The starting design is an antibody Fv modelled against D-ribose pyranase from Actinobacillus pleuropneumoniae serotype 7.

Target sequence: MKKTAVLNAQLSGVIASLGHTDGLTICDAGLPIPSEQQCVDLALTKGIPSFLSTLEVVLTELFVERILLAEEIKQANPTIEQQLLEMINKLAQTQGRQIEIEYVVHSEFKQRSNQAKAVVRTGECSPYANVILYSGVPF

Starting design: VH: QVQLVQSGAEVKKPGASVKVSCKASGYTFTDYEIEWVRQAPRQGLEWMGEIDPEAGITRLNQKFKDRVTMTRDTSTSTVYMELSSLRSEDTAVYYCARLDDLLYLDYWGQGTLVTVSS VL: DIVMTQTPLSLSVTPGQPASISCRSSQSLELEDGFKPLYWYLHKPGQPPQLLIYEASNRASGVPDRFSGSGSGTDFTLKISRVEAEDVGVYYCMQSRQGRITFGGGTKVEIK

The predicted pose of the binder on its target:
Amino acid sequence: MKKTAVLNAQLSGVIASLGHTDGLTICDAGLPIPSEQQCVDLALTKGIPSFLSTLEVVLTELFVERILLAEEIKQANPTIEQQLLEMINKLAQTQGRQIEIEYVVHSEFKQRSNQAKAVVRTGECSPYANVILYSGVPF
Amino acid sequence: QVQLVQSGAEVKKPGASVKVSCKASGYTFTDYEIEWVRQAPRQGLEWMGEIDPEAGITRLNQKFKDRVTMTRDTSTSTVYMELSSLRSEDTAVYYCARLDDLLYLDYWGQGTLVTVSS
Amino acid sequence: DIVMTQTPLSLSVTPGQPASISCRSSQSLELEDGFKPLYWYLHKPGQPPQLLIYEASNRASGVPDRFSGSGSGTDFTLKISRVEAEDVGVYYCMQSRQGRITFGGGTKVEIK
């Protein structure tokens, strides 16, 4: 049996395939995803899985050099923003490398997300609960 | 098929307000931002602002920020632009347009002529 | 806001001859990974603006191949290899960086 935190086979494969600087989007249920993009659709029902619980699990298996957020999260979803940033700060400490945090307007976020290697769709229903994680190297 | 259908022409006096509607159909309304663009007689195109229909959050051209309100009604798939304290220089054709995920305006409403005269 | 400066203000072109329109932005229009939020529209009287070129150089669906776009950074060009009567109208460049759209001042193209 696999001993790592990610048990979903498709998601585990996506994480293992990320190269340096590749992007992985984790998104709410409403983010538009182009039909041609690789999507790990975890959404079971409204709220399940949550954005934060999905992010927490993914961050246990990924070395992150940079993240991208929509600016609108600051006003529309400050609770999720705050908890996301706390997780990122904790990851920076445990992985031993600072993580760059960038904000763009939501329309640019969507355009950038279309360039990510894959998108992980959650059941999250609150607005702008989306992040792009850019893979780094742990050396 | 994607359509944006705007409300009809309006004639207003200086100091009044106007509210233009833009009804969307043929796509998932909450997936795309809506932009408002106007053109005054013998002038170029001027961006007024945008609304994200999902959250109702707006981004406005600084020139208009004190006079423009943009709202939406997700149950009718309609966005609204209200311009207050009208002046004669606000006489223009007002357009709504959809922002594509490649960041251009792909579908436009037919335009709404607003005439401000005393 | 990013200022878009468009030249010339007007063109009077003999049918079948080339036309060239320049657009300069006050800031670079290059996003991460080289995406260029720069677009060209044709606006004919009585109609909404029509998209011609997206991402600086890609023709929109149904646009004749006599239209081409080029440029990067702050300098962009629209070319019409052979102007036809149906090409009459006002051409605008547009940028959409940072969620704040601005247009060039327009170039009126007419047949002489």

All structures and effects on binding described here are computed predictions, not measurements. Numbering runs sequentially along each chain. Binder residues are labelled heavy or light, and all others belong to the target.

The Fv sits across the target helix that carries Ser107, Glu108, Lys110 and Gln111. Lys110 forms a salt bridge with heavy Glu33 and a hydrogen bond with the backbone of heavy Asp31, while heavy Leu103, light Leu31 and light Phe35 rest against the helix. The backbone of light Gln98 bonds to Glu108. To one side, CDR-H2 meets target Tyr128 and Glu72, the latter paired with heavy Arg59. To the other, light Glu32 forms salt bridges with Arg66 and Arg112 but lies close to the similarly charged Glu102.

## Variant 1: heavy 57

Phenylalanine in place of heavy Ile57 is predicted to improve binding slightly. This CDR-H2 position keeps its contacts with target Glu72 and Tyr128 and now also reaches Gln75. The broad aromatic ring probably covers this patch more fully than the branched side chain does. The variant becomes the running best.

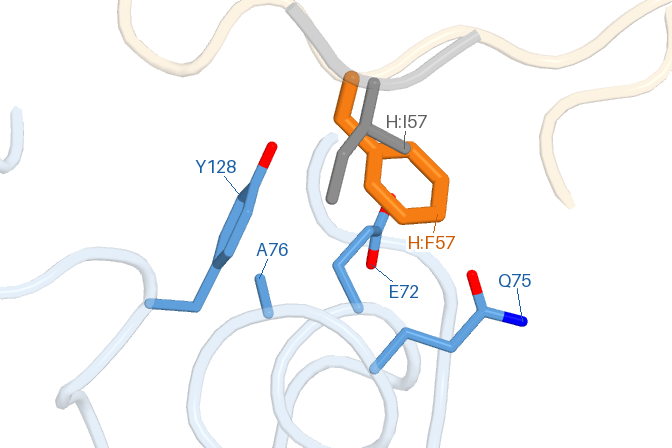
Phenylalanine (orange) in place of heavy Ile57 (gray), with target Glu72, Gln75, Ala76 and Tyr128 (blue). Throughout, dashed lines are the polar contacts of just the one model drawn; some don't hold up in repeat predictions, and the text doesn't count them.

## Variant 2: heavy 31 and light 98

With lysine in place of heavy Asp31 and tyrosine in place of light Gln98, the design is less likely to bind, by the model. Both positions keep their backbone hydrogen bonds, to target Lys110 and Glu108 respectively. Elsewhere, heavy Leu103 loses contact with Glu108 and Gln111, and heavy Glu54 approaches the acidic Asp28. This suggests a less favorable seating on the helix, and neither edit is kept.

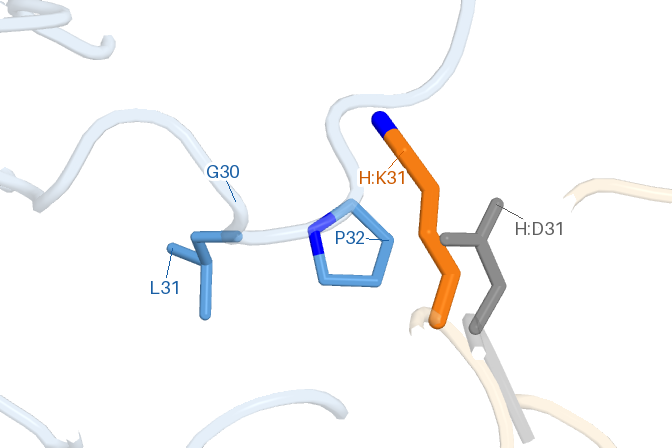
Lysine in place of heavy Asp31, beside target Gly30, Leu31 and Pro32.

## Variant 3: heavy 52 and 101

Arginine in place of heavy Asp52, together with threonine in place of heavy Asp101, is predicted to impair binding greatly. In CDR-H2, the arginine gives up a hydrogen bond to target Tyr128 for one to His106 and lies against both rings. In CDR-H3, the threonine loses a hydrogen bond to Asn114. A long cation may suit the space at heavy 52 poorly, although its effect is not isolated. The running best stands.

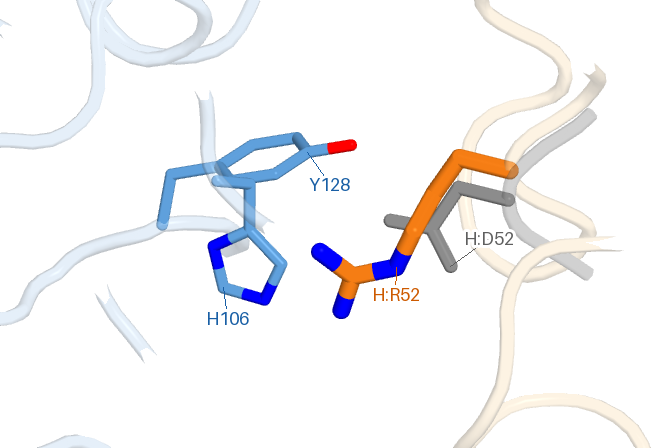
Arginine in place of heavy Asp52, with target His106 and Tyr128.

## Variant 4: light 35

Serine in place of light Phe35 makes the Fv less likely to bind, by the model. The CDR-L1 ring lies against target Gln111, which the small serine scarcely reaches, and heavy Leu103 also slips off Glu108. Lost packing appears to outweigh new polar contacts from heavy Arg59 to Glu71 and from light Asp33 to Gln115. Phenylalanine is retained.

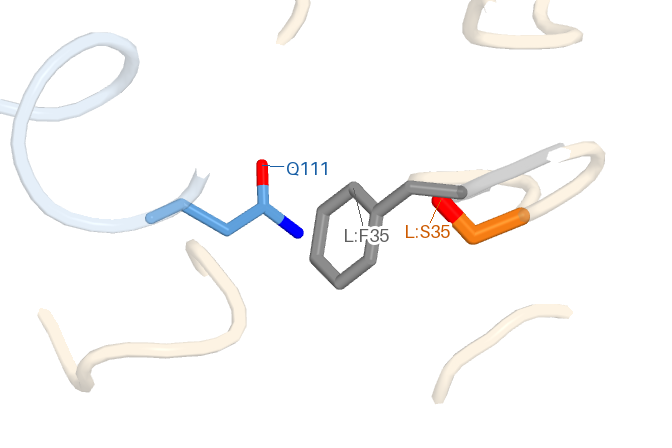
Serine in place of light Phe35, near target Gln111.

## Variant 5: light 32 and 98

Serine in place of light Glu32 and glycine in place of light Gln98 are together predicted to improve binding. The serine forgoes the salt bridge to target Arg66 but hydrogen bonds to both Glu102 and Arg112, plausibly replacing repulsion with a hydroxyl that suits either charge. The glycine in CDR-L3 preserves the bond to Glu108, which needs only the backbone. Light Leu31 also settles against Glu108, and light Asp33 against Arg112. Both edits enter the running best, their separate shares unknown.

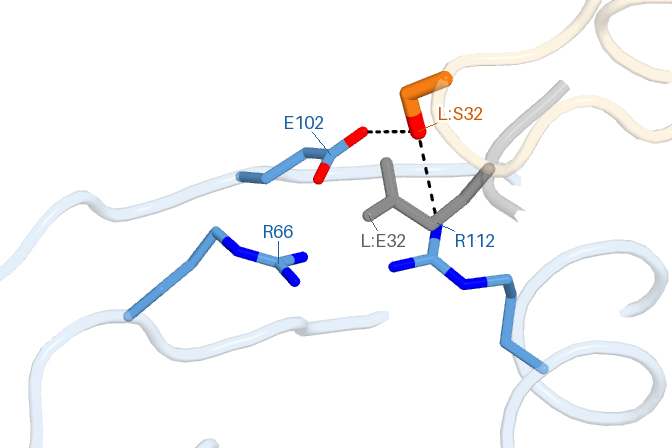
Serine in place of light Glu32, with target Arg66, Glu102 and Arg112.

## Variant 6: heavy 33 and light 31

A design with threonine in place of heavy Glu33 and tyrosine in place of light Leu31 is far less likely to bind, by the model. In the running best, the glutamate touches target Ser107 and pairs with Lys110, and the leucine rests on Glu108. The variant cannot be placed reliably on the target, so its contacts are unknown. Removal of the salt bridge is one plausible cause. Both edits are discarded.

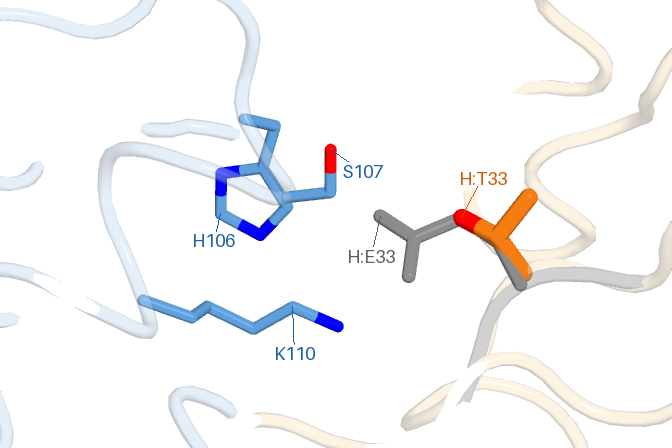
Threonine in place of heavy Glu33, with target His106, Ser107 and Lys110.

## Variant 7: heavy 57 and 101, light 98

Lysine in place of heavy Phe57, threonine in place of heavy Asp101 and lysine in place of light Gly98 are jointly predicted to impair binding. Heavy Lys57 hydrogen bonds to target Gln75 but no longer covers Tyr128. Heavy Thr101 bonds to Asn114, and light Lys98 keeps the backbone bond to Glu108, while light Ser32 loses its bond to Glu102. The missing aromatic contact may account for part of the decline. None of the edits is adopted.

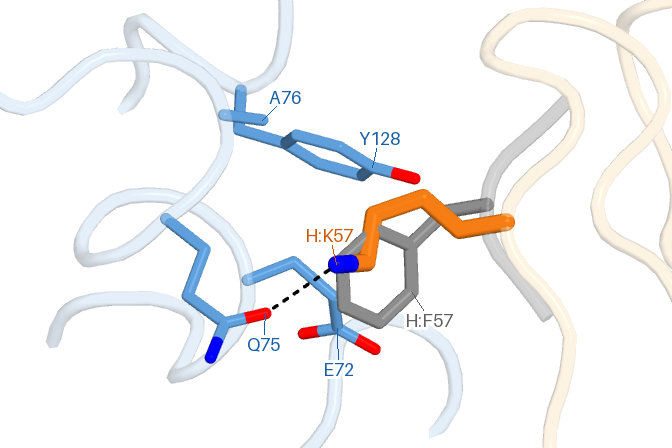
Lysine in place of heavy Phe57, among target Glu72, Gln75, Ala76 and Tyr128.

## Variant 8: light 98 and 99

With valine in place of light Gly98 and tryptophan in place of light Gly99, binding is predicted to be severely impaired. The first glycine bonds to target Glu108 through its backbone, and the second only grazes Val105 and Glu108. No dependable arrangement of the complex emerges for the variant. Added bulk may crowd or reshape CDR-L3, but contacts cannot confirm this. Both glycines stay.

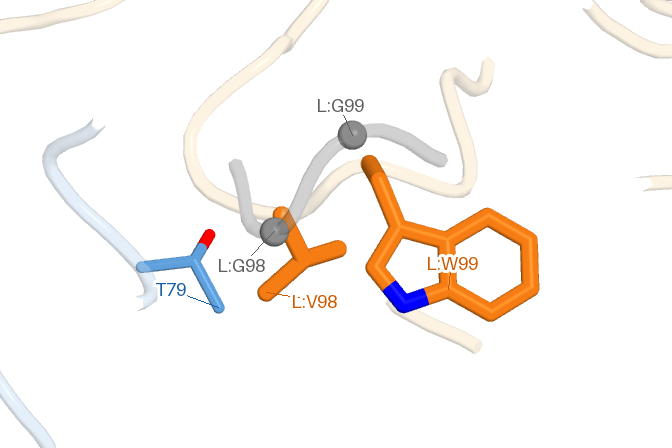
Valine and tryptophan in place of light Gly98 and Gly99, with the previous binder overlaid on the new pose and target Thr79 drawn.

## Variant 9: heavy 101 and light 31

Serine in place of heavy Asp101 and histidine in place of light Leu31 leave predicted binding essentially unchanged. Like the aspartate, the serine only brushes target Gln111 and Asn114. The histidine maintains contact with Glu108 and adds a hydrogen bond to it, perhaps one that merely replaces a bond to water. The edits are not carried forward.

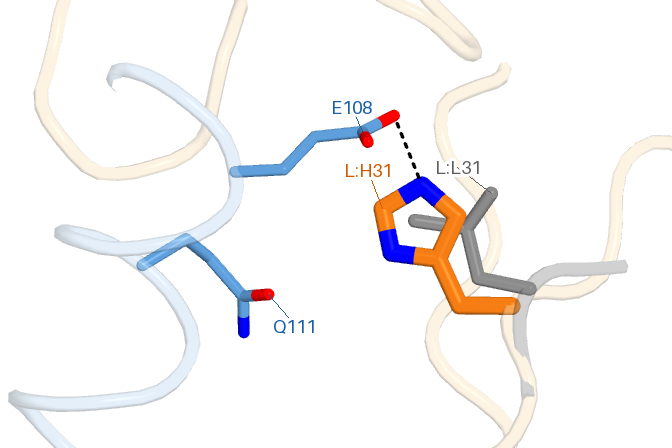
Histidine in place of light Leu31, beside target Glu108 and Gln111.

## Variant 10: heavy 31

With lysine alone in place of heavy Asp31, the Fv is about as likely to bind, by the model. Contact with target Pro32 and the backbone bond to Lys110 both survive the charge reversal. This points to light Tyr98 as the likelier liability in variant 2, although the background has since changed. The running best keeps aspartate.

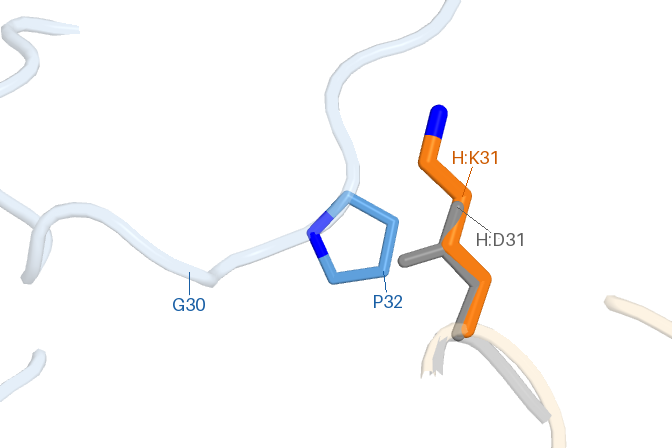
Lysine in place of heavy Asp31, with target Gly30 and Pro32.

## Variant 11: heavy 52, 57 and 59

The combination of lysine in place of heavy Asp52, tyrosine in place of heavy Phe57 and histidine in place of heavy Arg59 is predicted to impair binding greatly. The histidine makes no lasting contact, abandoning target Glu72 and Val105. The lysine takes up a salt bridge with Glu72 but loses the hydrogen bond to Tyr128, while the tyrosine stays on Tyr128 and shifts from Glu72 and Gln75 to Ala76. A relocated salt bridge apparently cannot make up for the disrupted CDR-H2 network, and the set is dropped.

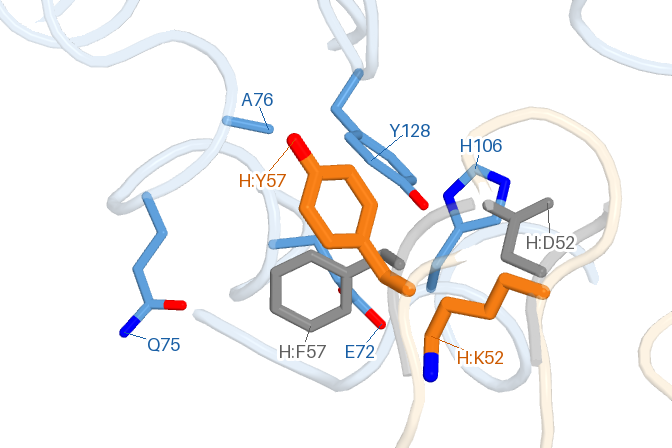
Tyrosine in place of heavy Phe57 and lysine in place of heavy Asp52, with target Glu72, Gln75, Ala76, His106 and Tyr128.

## Variant 12: heavy 57 and light 32

Isoleucine in place of heavy Phe57 and aspartate in place of light Ser32 give a design that is less likely to bind, by the model. Returning to isoleucine removes the contact with target Gln75. The aspartate forms a salt bridge with Arg112 but again puts negative charge beside Glu102. Either change could contribute, consistent with variants 1 and 5, and neither is kept.

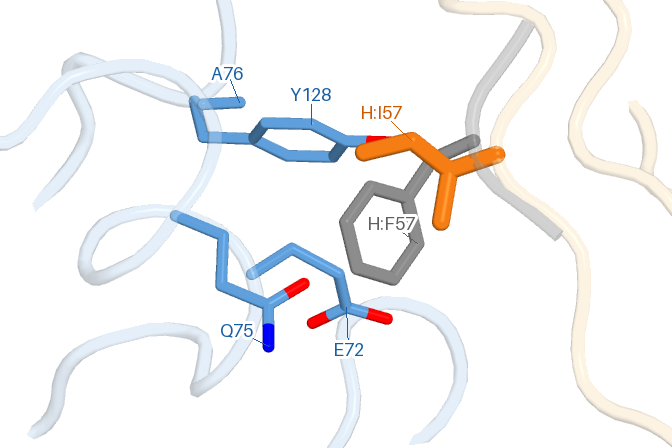
Isoleucine in place of heavy Phe57, with target Glu72, Gln75, Ala76 and Tyr128.

## Variant 13: heavy 54, light 35 and 37

Arginine in place of heavy Glu54, methionine in place of light Phe35 and valine in place of light Pro37 make the Fv slightly more likely to bind, by the model. The arginine still lies against target Gly30 and adds a hydrogen bond to its backbone. Methionine preserves the packing against Gln111 that serine could not, and light 37 has no persistent target contact before or after. The new bond may help, but no edit is isolated. All three join the running best.

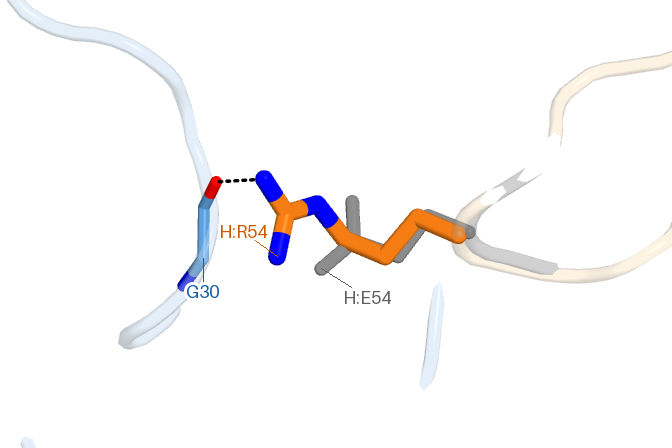
Arginine in place of heavy Glu54, beside target Gly30.

## Variant 14: heavy 55 and light 33

Glutamate in place of heavy Ala55 and asparagine in place of light Asp33 have no appreciable effect on predicted binding. The glutamate touches target Pro127 as well as Tyr128. The asparagine retains the contacts with Arg112 and Gln115 and adds a hydrogen bond to Gln111. The contacts do not explain why these additions bring no gain, and the running best is unchanged.

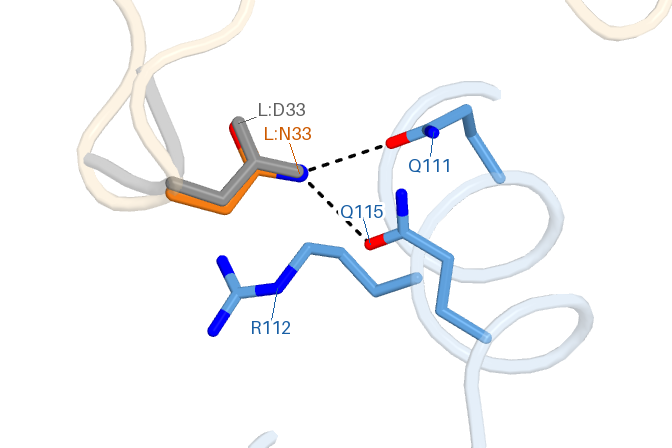
Asparagine in place of light Asp33, with target Gln111, Arg112 and Gln115.

## Variant 15: heavy 33 and 54, light 35

With arginine in place of heavy Glu33, leucine in place of heavy Arg54 and phenylalanine in place of light Met35, the design is far less likely to bind, by the model. Heavy Arg33 pairs with target Glu72, leaving Lys110 to heavy Asp101. The leucine loses hold of Gly30, and heavy Phe57 comes away from Gln75 and Tyr128. Light Phe35 still covers Gln111, so the heavy edits, particularly the charge reversal near Lys110, are the likelier causes. None of the three is retained.

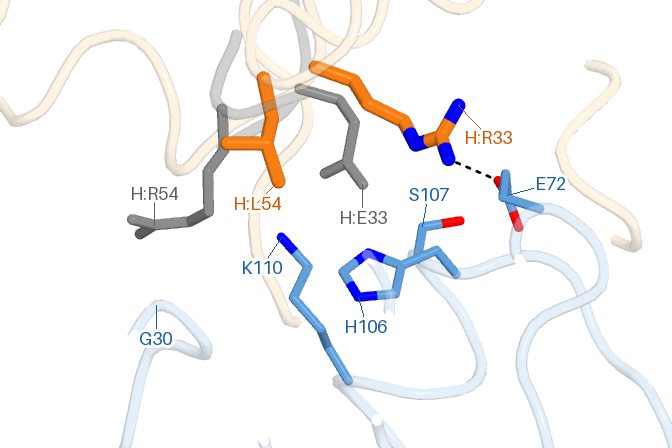
Arginine in place of heavy Glu33 and leucine in place of heavy Arg54, with target Gly30, Glu72, His106, Ser107 and Lys110.

## Variant 16: heavy 55 and 101

Isoleucine in place of heavy Ala55 and threonine in place of heavy Asp101 are predicted neither to improve nor to impair binding noticeably. The isoleucine adds contact with target Pro127, the threonine remains at the fringe of Gln111 and Asn114, and heavy Leu103 parts from Glu108. Tolerance of heavy Thr101 here suggests that the accompanying edits drive the losses in variants 3 and 7. The pair is set aside.

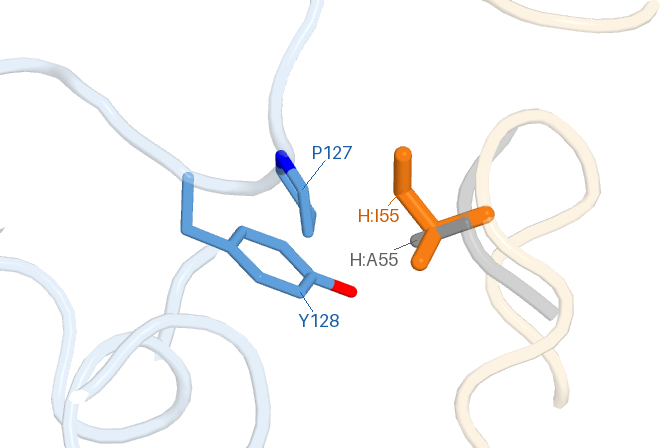
Isoleucine in place of heavy Ala55, beside target Pro127 and Tyr128.

## Variant 17: light 99

Tryptophan in place of light Gly99 is, by itself, predicted to impair binding severely. The indole lies against target Val105, which glycine hardly reaches, but heavy Arg59 loses its own contact with Val105 and heavy Leu103 leaves Glu108. The large ring seems to displace its heavy chain neighbors, and it may also explain much of the loss in variant 8. Glycine is retained.

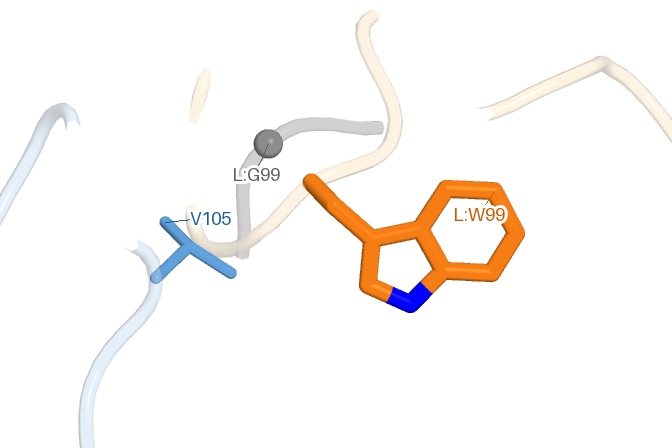
Tryptophan in place of light Gly99, next to target Val105.

## Final design

The best design overall is variant 13, which is far more likely to bind than the starting design, by the model. It carries heavy Arg54 and Phe57 together with light Ser32, Met35, Val37 and Gly98, and its interface is predicted with confidence.

Final sequence: VH: QVQLVQSGAEVKKPGASVKVSCKASGYTFTDYEIEWVRQAPRQGLEWMGEIDPRAGFTRLNQKFKDRVTMTRDTSTSTVYMELSSLRSEDTAVYYCARLDDLLYLDYWGQGTLVTVSS VL: DIVMTQTPLSLSVTPGQPASISCRSSQSLELSDGMKVLYWYLHKPGQPPQLLIYEASNRASGVPDRFSGSGSGTDFTLKISRVEAEDVGVYYCMQSRGGRITFGGGTKVEIK

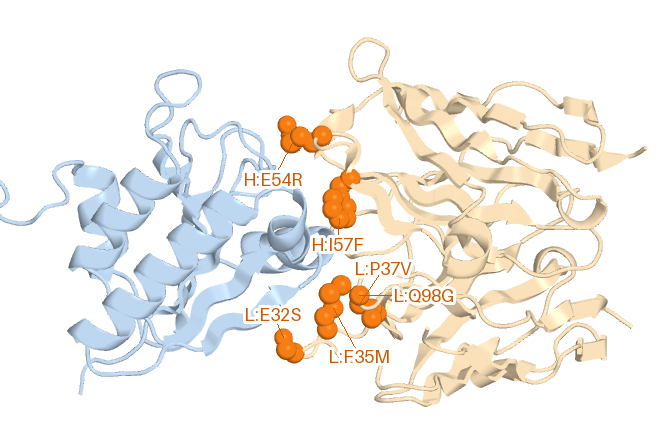
The final complex, with the target in pale blue, the binder in pale orange and side chains that differ from the start as orange spheres.

## What the target wants from a binder

On the heavy chain, the predictions favor an acid at 33 for target Lys110, a short hydrogen bond acceptor at 52 for Tyr128, phenylalanine at 57 across Glu72, Gln75 and Tyr128, and arginine at 59 for Glu72 and Val105. Arginine at heavy 54 may add a little through the Gly30 backbone. On the light chain, they favor a small, neutral polar residue at 32 between target Glu102 and Arg112, a sizeable nonpolar one at 35 against Gln111, and glycines at 98 and 99 near Glu108. Only the preferences at heavy 57, light 35 and light 99 rest on single edits, and the others are inferred from combinations.

Heavy 31, 55 and 101 and light 31 and 33 each accept some change without evident gain. The predictions disfavor designs with positive charge at heavy 33 or 52, an acid at light 32, a small polar residue at light 35, or bulk at light 98 and especially light 99, where a new contact comes at the expense of existing ones.